# Binding a strand edge on a lithostathine-like protein

The edge of a β-strand poses a chemical problem. Its backbone offers hydrogen bonds to almost any other strand, so recognition has to come from the surrounding side chains, some greasy, some aromatic and some charged. Here a 71-residue minibinder faces such a site on the lithostathine-1-like protein of *Gigantopelta aegis*. All structures and binding outcomes below are computed, not measured.

The target, possibly one domain of the full protein: MCYRLGLDKKNHDDAMAACQNDGGFLIRIDSQKKHDYFAELYQENVMSTSSQLWIDGDDSDDEDEWRFTDGTLMTYTHWASSEPDHNGDCVRIRLRNQKVEWWDDNCDRIHEYICETPTA

The starting binder: RPSLEEILRLPPNPTPAEVLRAARRVAAARPGLTPWHSEEGRVWVRDADGEVVLEFDLADLAAGRAFRLRQ

The predicted pose of the binder on its target:
């Protein structure tokens, strides 16, 4: 898998579309191993310390059923305490102080993002 | 504008995070550049035409000596 940093802030739909234009999708953090890889790699100021990032995941079809864009149910999650609080239908993360934690957020907010692509 | 080499400024034997951070700095310094990496330890920057303008292979312990820079 290849990954691209989206430094131009976009809403969730536009971020997904930008990733799809690469031939991929917003990053799918679907395991503890993948979570730990990005947490270690990105915690050293790869993004800003308060950077918030769109990732693949939404519950817009069925409340509380978080799915990737391919319809797959998200079984691995890393929600921050008290999340999801149902304030939004899209998943964002924050890379701060060696932590990667997830929030549900309004899909129309603009954030940086990470794309995942099978080939460059 | 500063050269990509001046922006890059990597220490000897950089960590993977230092390499990726440098690729991000390069990509942020010029329009149309995008920073990329792979699970196999490749880090690169592409221009708007799809050309690779900076590339590292983190699997090599001689990181930085394996990079390719185009202007």
């Amino acid at each position: 898998m290849c990954y691209r940093l989206g430094l131009d802030k976009k809403n969730h739909d536009d971020a997904m579309a930008a990733c799809q234009n690469d031939g991929g999708f917003l990053i799918r953090i679907d395991s503890q191993k993948k979570h730990d890889y990005f947490a270690e790699l990105y915690q050293e100021n790869v993004m800003s310390t308060s950077s918030q990032l769109w990732i693949d995941g939404d519950d817009s079809d069925d409340e509380d059923e978080w799915r990737f864009t391919d319809g797959t149910l998200m079984t691995y999650t890393h929600w921050a305490s008290s999340e999801p609080d149902h304030n939004g239908d899209c998943v964002r993360i924050r890379l701060r102080n060696q932590k990667v934690e997830w929030w549900d957020d309004n899909c129309d907010r603009i954030h940086e993002y990470i794309c995942e692509t099978p080939t460059a | 504008r500063p050269s990509l080499e001046e922006i890059l400024r990597l220490p000897p034997n950089p960590t993977p995070a230092e390499v990726l951070r440098a690729a991000r700095r390069v990509a942020a310094a010029r329009p149309g550049l995008t920073p990329w990496h792979s699970e196999e330890g490749r880090v690169w920057v592409r221009d708007a035409d799809g050309e690779v303008v900076l590339e590292f292979d983190l699997a090599d312990l001689a990181a930085g000596r394996a990079f390719r820079l185009r202007q």

The binder's first strand pairs with the target's backbone at Tyr3 and Leu5, while its second helix lies against target Leu5, Leu41 and Val46. Each variant makes one or more swaps in the incumbent, the best binder so far, and is compared with it.

## The second helix and the paired strand

What does R24Q do on the second helix? The modelled interaction gets weaker, so arginine stays. Binder Arg24 lies against target Leu5, Leu7 and Val46 and hydrogen-bonds to the Val46 backbone. The variant cannot be placed reliably, perhaps because glutamine is too small to cover that surface.

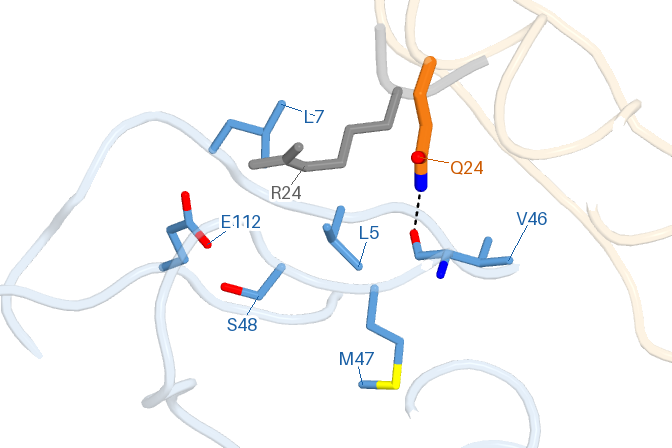
R24Q near target Leu5, Leu7 and Val46, with the old side chain gray, the new one orange and target residues blue. The close-ups each come from a single predicted structure, whose polar contacts are dashed; only those that persist from model to model count as bonds in the text.

How does R21H+R24W+E39Q+E40L fare? It makes the modelled interaction far weaker and is dropped. It replaces the helix arginines that bond to the target backbone at Glu44 and Val46, and the binder's loop residue Glu39, which bonds to target Tyr3. No dependable complex emerges, and the blame cannot be divided.

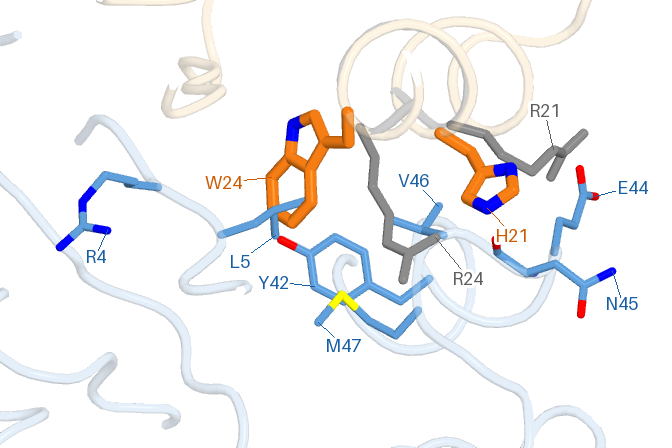
R24W and R21H laid onto the earlier design's pose, near target Glu44 and Val46.

What about P35M+H37L, on the paired strand? The modelled interaction is about the same, and the incumbent stays. Both new residues keep the backbone pairing, although binder Leu37 lacks the histidine's hydrogen bonds to target Tyr37 and Tyr42. Those side-chain bonds seem dispensable in this combination.

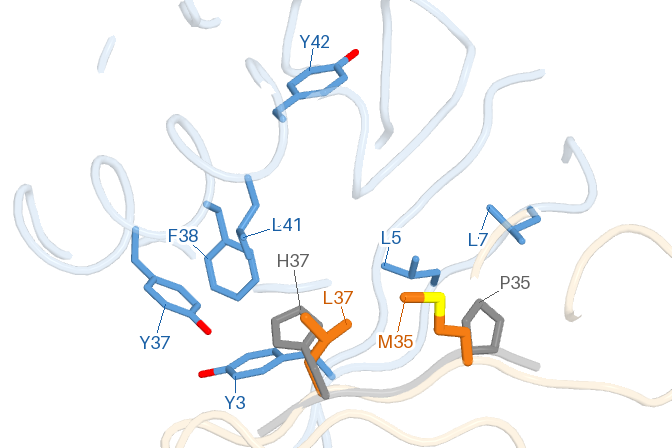
H37L and P35M beside target Tyr3, Leu5, Tyr37 and Tyr42.

Does L20F change anything? The modelled interaction holds about level, so the swap is set aside. Binder Leu20 touches target Leu5, Leu41, Tyr42 and Val46. Phenylalanine keeps only Tyr42 and Val46, but still offers a greasy side chain to a greasy patch.

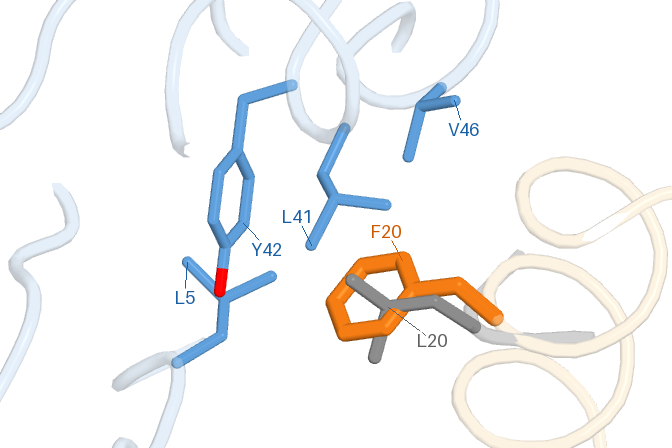
L20F among target Leu5, Leu41, Tyr42 and Val46.

What follows from L20G+R21D+W36E+H37F? The modelled interaction is much weaker, and the variant is discarded without a trustworthy placement. Glycine removes binder Leu20's packing and tends to loosen helices, while glutamate puts a negative charge where binder Trp36 meets target Asp22. Any of the swaps could contribute.

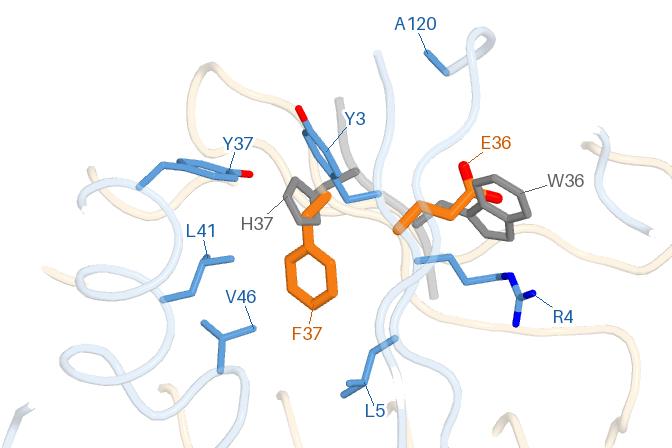
H37F and W36E near target Tyr3, Arg4 and Tyr37.

## The first strand and its neighbours

How does the end of the strand respond to S38Q+E39S? The modelled interaction weakens sharply, and neither swap is kept. Binder Ser38 rests on target Cys2, and binder Glu39 bonds to target Tyr3. Crowding at the former or lost reach at the latter is plausible, but the new arrangement is too uncertain to tell.

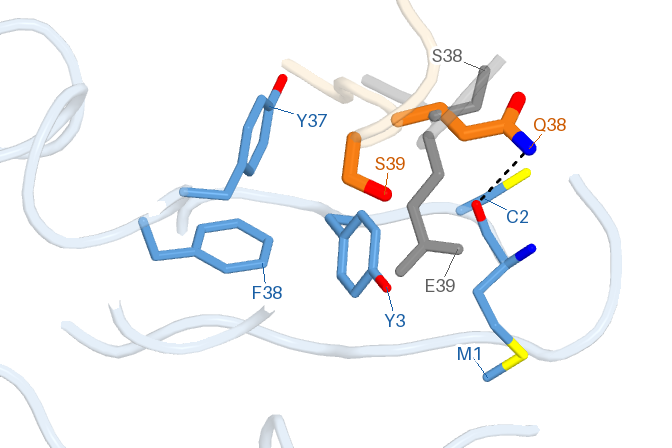
E39S and S38Q beside target Met1, Cys2 and Tyr3.

What happens with W36F alone? The modelled interaction gets far weaker, so tryptophan stays. Binder Trp36 spreads across target Cys2, Arg4, Asp22, Thr117 and Ala120, whereas the phenylalanine variant finds no convincing position. Being aromatic is apparently not enough, and the breadth of the indole ring probably matters.

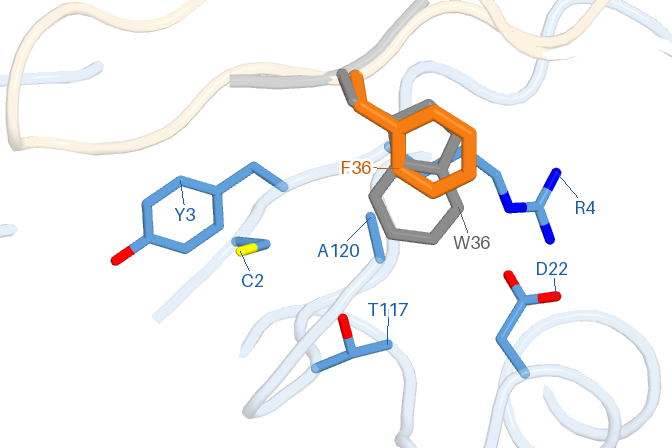
W36F among target Cys2, Arg4, Asp22, Thr117 and Ala120.

Where does L20V+R24Y+S38A+W44Y land? There is no real change in the modelled interaction, and the incumbent remains. Binder Val20 and Tyr24 still cover target Val46, and binder Tyr44 still meets target Cys2. The backbone bond to target Leu5 disappears, perhaps offset by a new one from binder Ala38 to target Tyr37.

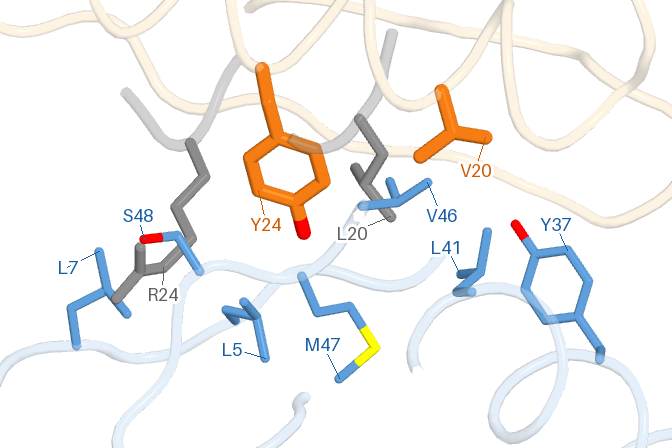
R24Y and L20V near target Leu5, Leu41 and Val46.

And A27G+A28E+H37R+S38L? A far weaker modelled interaction rules it out. The binder's original alanines only graze target Leu7, but its His37 sits among target Tyr3, Tyr37, Phe38 and Leu41. A long, charged arginine may fit poorly there, though with several swaps and no reliable structure this is a guess.

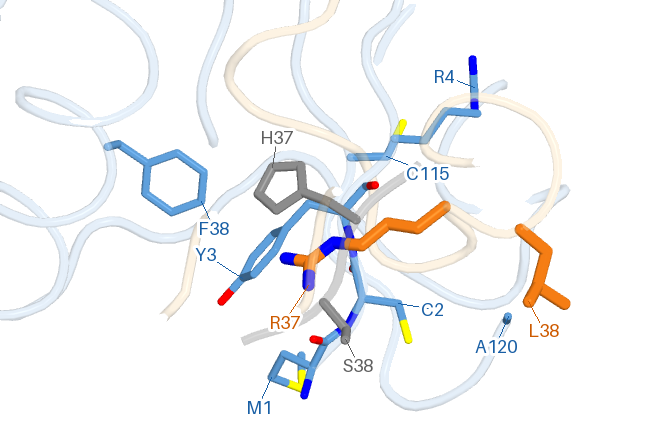
H37R and S38L laid onto the earlier design's pose, near target Cys2, Tyr3 and Phe38.

What does L20F+P35M+H37L+E39D bring? The modelled interaction gets stronger, and this variant becomes the incumbent. Binder Phe20 now meets target Leu5, Val46 and Met47, while binder Leu37 nestles against target Tyr3, Leu5, Tyr37 and Phe38. Binder Met35 preserves the strand pairing.

In the loop, binder Asp39 keeps the bond to target Tyr3 and adds one to the backbone of target Met1, and the backbone of binder Gly41 bonds to target Tyr37. The shorter acid may seat this loop better. The other swaps make little difference in earlier variants, but E39D is not tested alone, so the credit belongs to the combination.

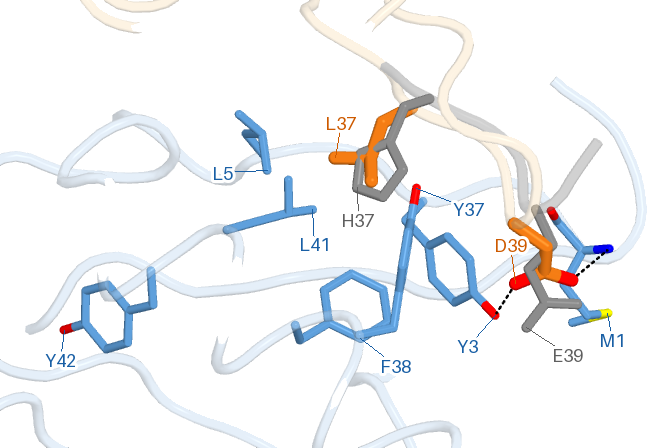
H37L and E39D beside target Met1, Tyr3, Tyr37 and Phe38.

How does F20D+A28I+S38F+G41V compare? The modelled interaction is much weaker, so none of it carries forward. With no credible placement, only chemistry offers clues. Aspartate brings charge to the greasy patch under binder Phe20, and added bulk at binder Ser38 and Gly41 may disturb their backbone bonds to target Tyr37.

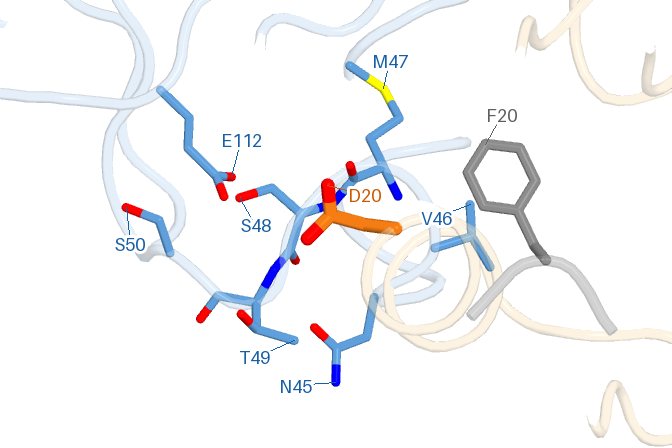
F20D laid onto the earlier design's pose, near target Val46, Met47 and Ser48.

## Behind the contact surface

Does V19A, in the second helix, matter? It strengthens the modelled interaction and joins the incumbent. Neither side chain touches the target steadily, yet binder Pro16, Phe20 and Asp39 gain packing against target Val46, Ser48 and Met1 respectively, while binder Arg24 leaves target Ser48. The smaller residue may let the helix settle differently.

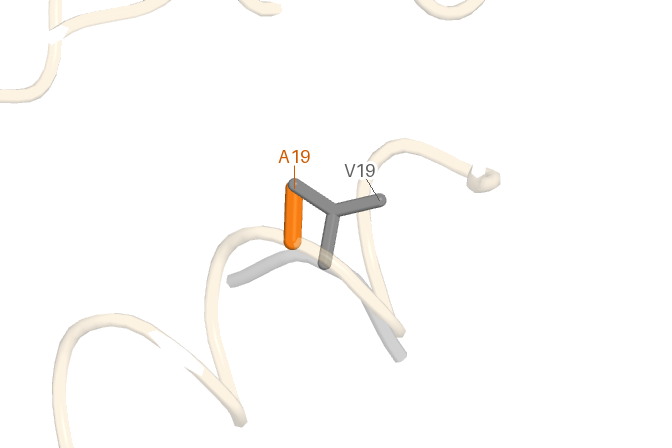
V19A, with no target residue close enough to draw.

What comes of L8A+F67Y, in the first helix and a loop? The modelled interaction gets stronger, and both swaps are kept. Neither position has a lasting target contact, and binder Asp39 even loses its hydrogen bond to target Tyr3. The contacts do not explain this gain.

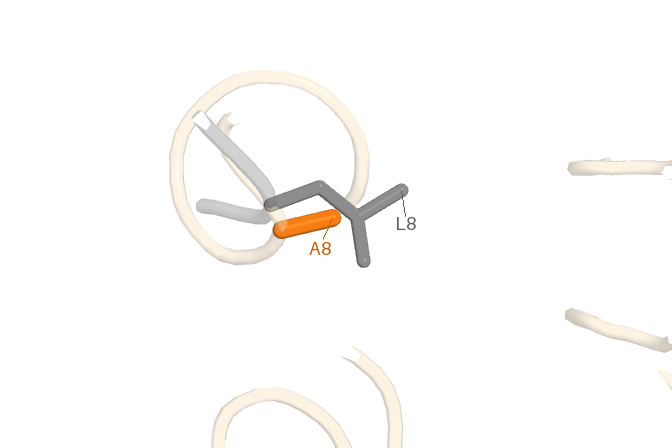
L8A, with no target residue near enough to show.

What about P2R, near the binder's amino terminus? The modelled interaction is essentially unchanged, and proline stays. Neither residue engages the target steadily, which may be why the added charge goes unnoticed.

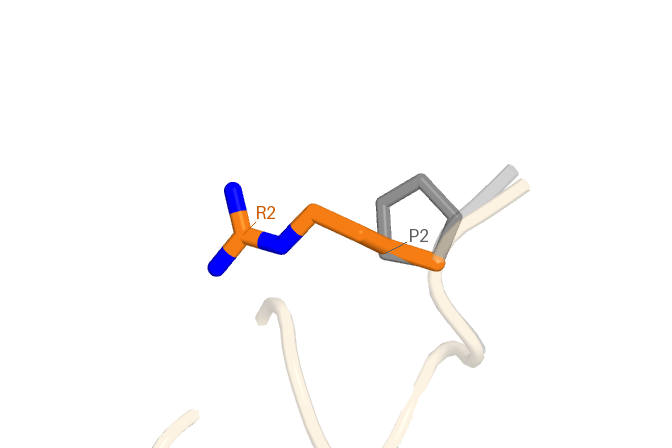
P2R, with no target residue within drawing range.

## Both strands and the helix tip

What is the effect of P16M+W44Y? The modelled interaction becomes far weaker, and the pair is rejected. Binder Met16 touches target Val46 as proline does, but binder Tyr44 only brushes target Cys2 and Ala120, where tryptophan packs. Binder Trp36 also loses target Asp22. Thinner aromatic cover may contribute, but W44Y is tolerated in an earlier combination, so it cannot simply take the blame.

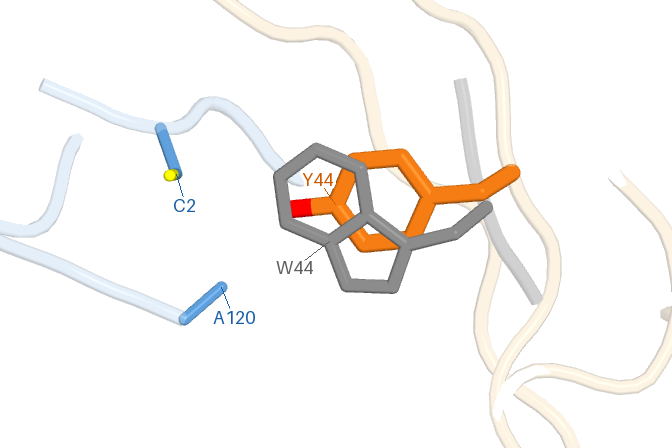
W44Y beside target Cys2 and Ala120.

How does M35F+W36A+L37W+D39E turn out? It greatly weakens the modelled interaction, leaving the incumbent in place. The backbone pairing survives, and binder Phe35 and Trp37 both reach target Met47. Binder Ala36, however, keeps only target Arg4 from the tryptophan's broad footprint, a likely part of the loss.

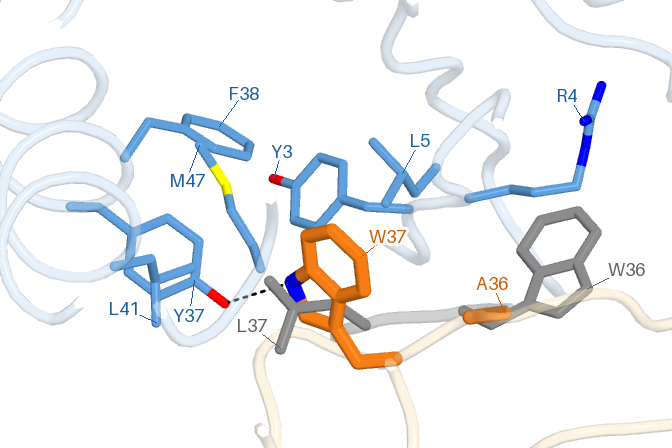
L37W and W36A near target Tyr3, Arg4, Leu41 and Met47.

What does L37W do by itself? The modelled interaction gets weaker, so leucine remains. Binder Leu37 rests on target Tyr37, whereas tryptophan touches target Tyr3, Arg4, Leu5, Phe38, Met47 and Ile114. Meanwhile binder Pro16 loses target Val46, and binder Phe20 loses target Leu5 and Ser48. The large ring may win its contacts by displacing the helix.

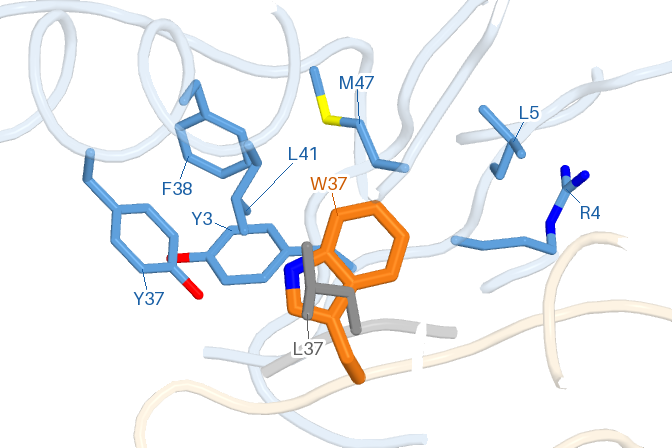
L37W among target Tyr3, Leu5, Phe38 and Met47.

And W36T? The modelled interaction is far weaker, and the swap is dropped. Threonine generally suits β-strands, but here it touches only target Tyr3 and Arg4, giving up Cys2, Asp22, Thr117 and Ala120. Binder Trp44 also loses target Cys2, suggesting that the tryptophans support each other.

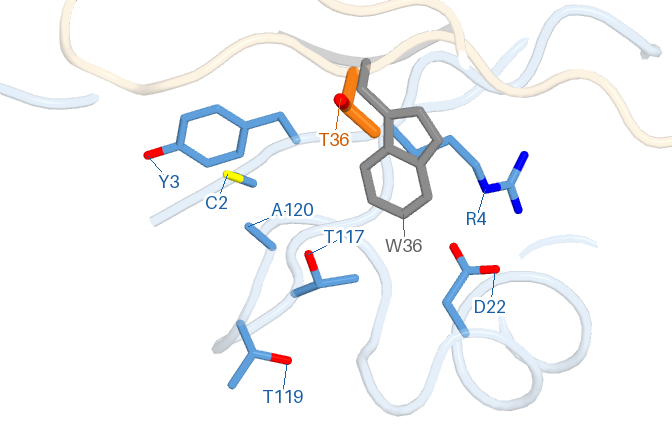
W36T near target Cys2, Arg4, Asp22 and Ala120.

## The interface as a whole

The best design carries L8A+V19A+L20F+P35M+H37L+E39D+F67Y. Its modelled interaction is far stronger than the starting binder's, and its interface is predicted with confidence.

Its sequence: RPSLEEIARLPPNPTPAEAFRAARRVAAARPGLTMWLSDEGRVWVRDADGEVVLEFDLADLAAGRAYRLRQ

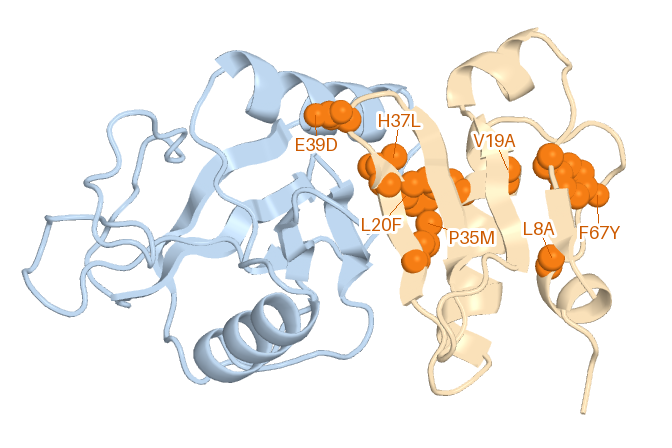
The whole final complex, with the target pale blue, the binder pale orange and side chains that differ from the start as orange spheres.

The predictions favor a binder strand whose positions 35 and 37 pair with the target backbone at Leu5 and Tyr3. Between them, binder Trp36 is the clearest requirement, since even phenylalanine is far worse. Binder Trp44 shares its patch around target Cys2 and Ala120. Position 37 suits a medium-sized residue such as leucine or histidine better than tryptophan.

On the binder's helix, the predictions favor a hydrophobic residue at 20 against target Val46, with Pro16 alongside. At 24 they prefer arginine to glutamine, and in the best design it touches target Leu7 and forms a salt bridge with target Glu112. Around the binder's loop, the favored arrangement has Asp39 holding target Met1, and small residues at 38 and 41 whose backbones bond to target Tyr37.

Charge at binder positions 20 or 37 and bulk at 38 or 41 look worth avoiding, though that evidence comes only from combined swaps. Positions behind the interface deserve attention too, since they can strengthen the modelled interaction without any steady contact with the target.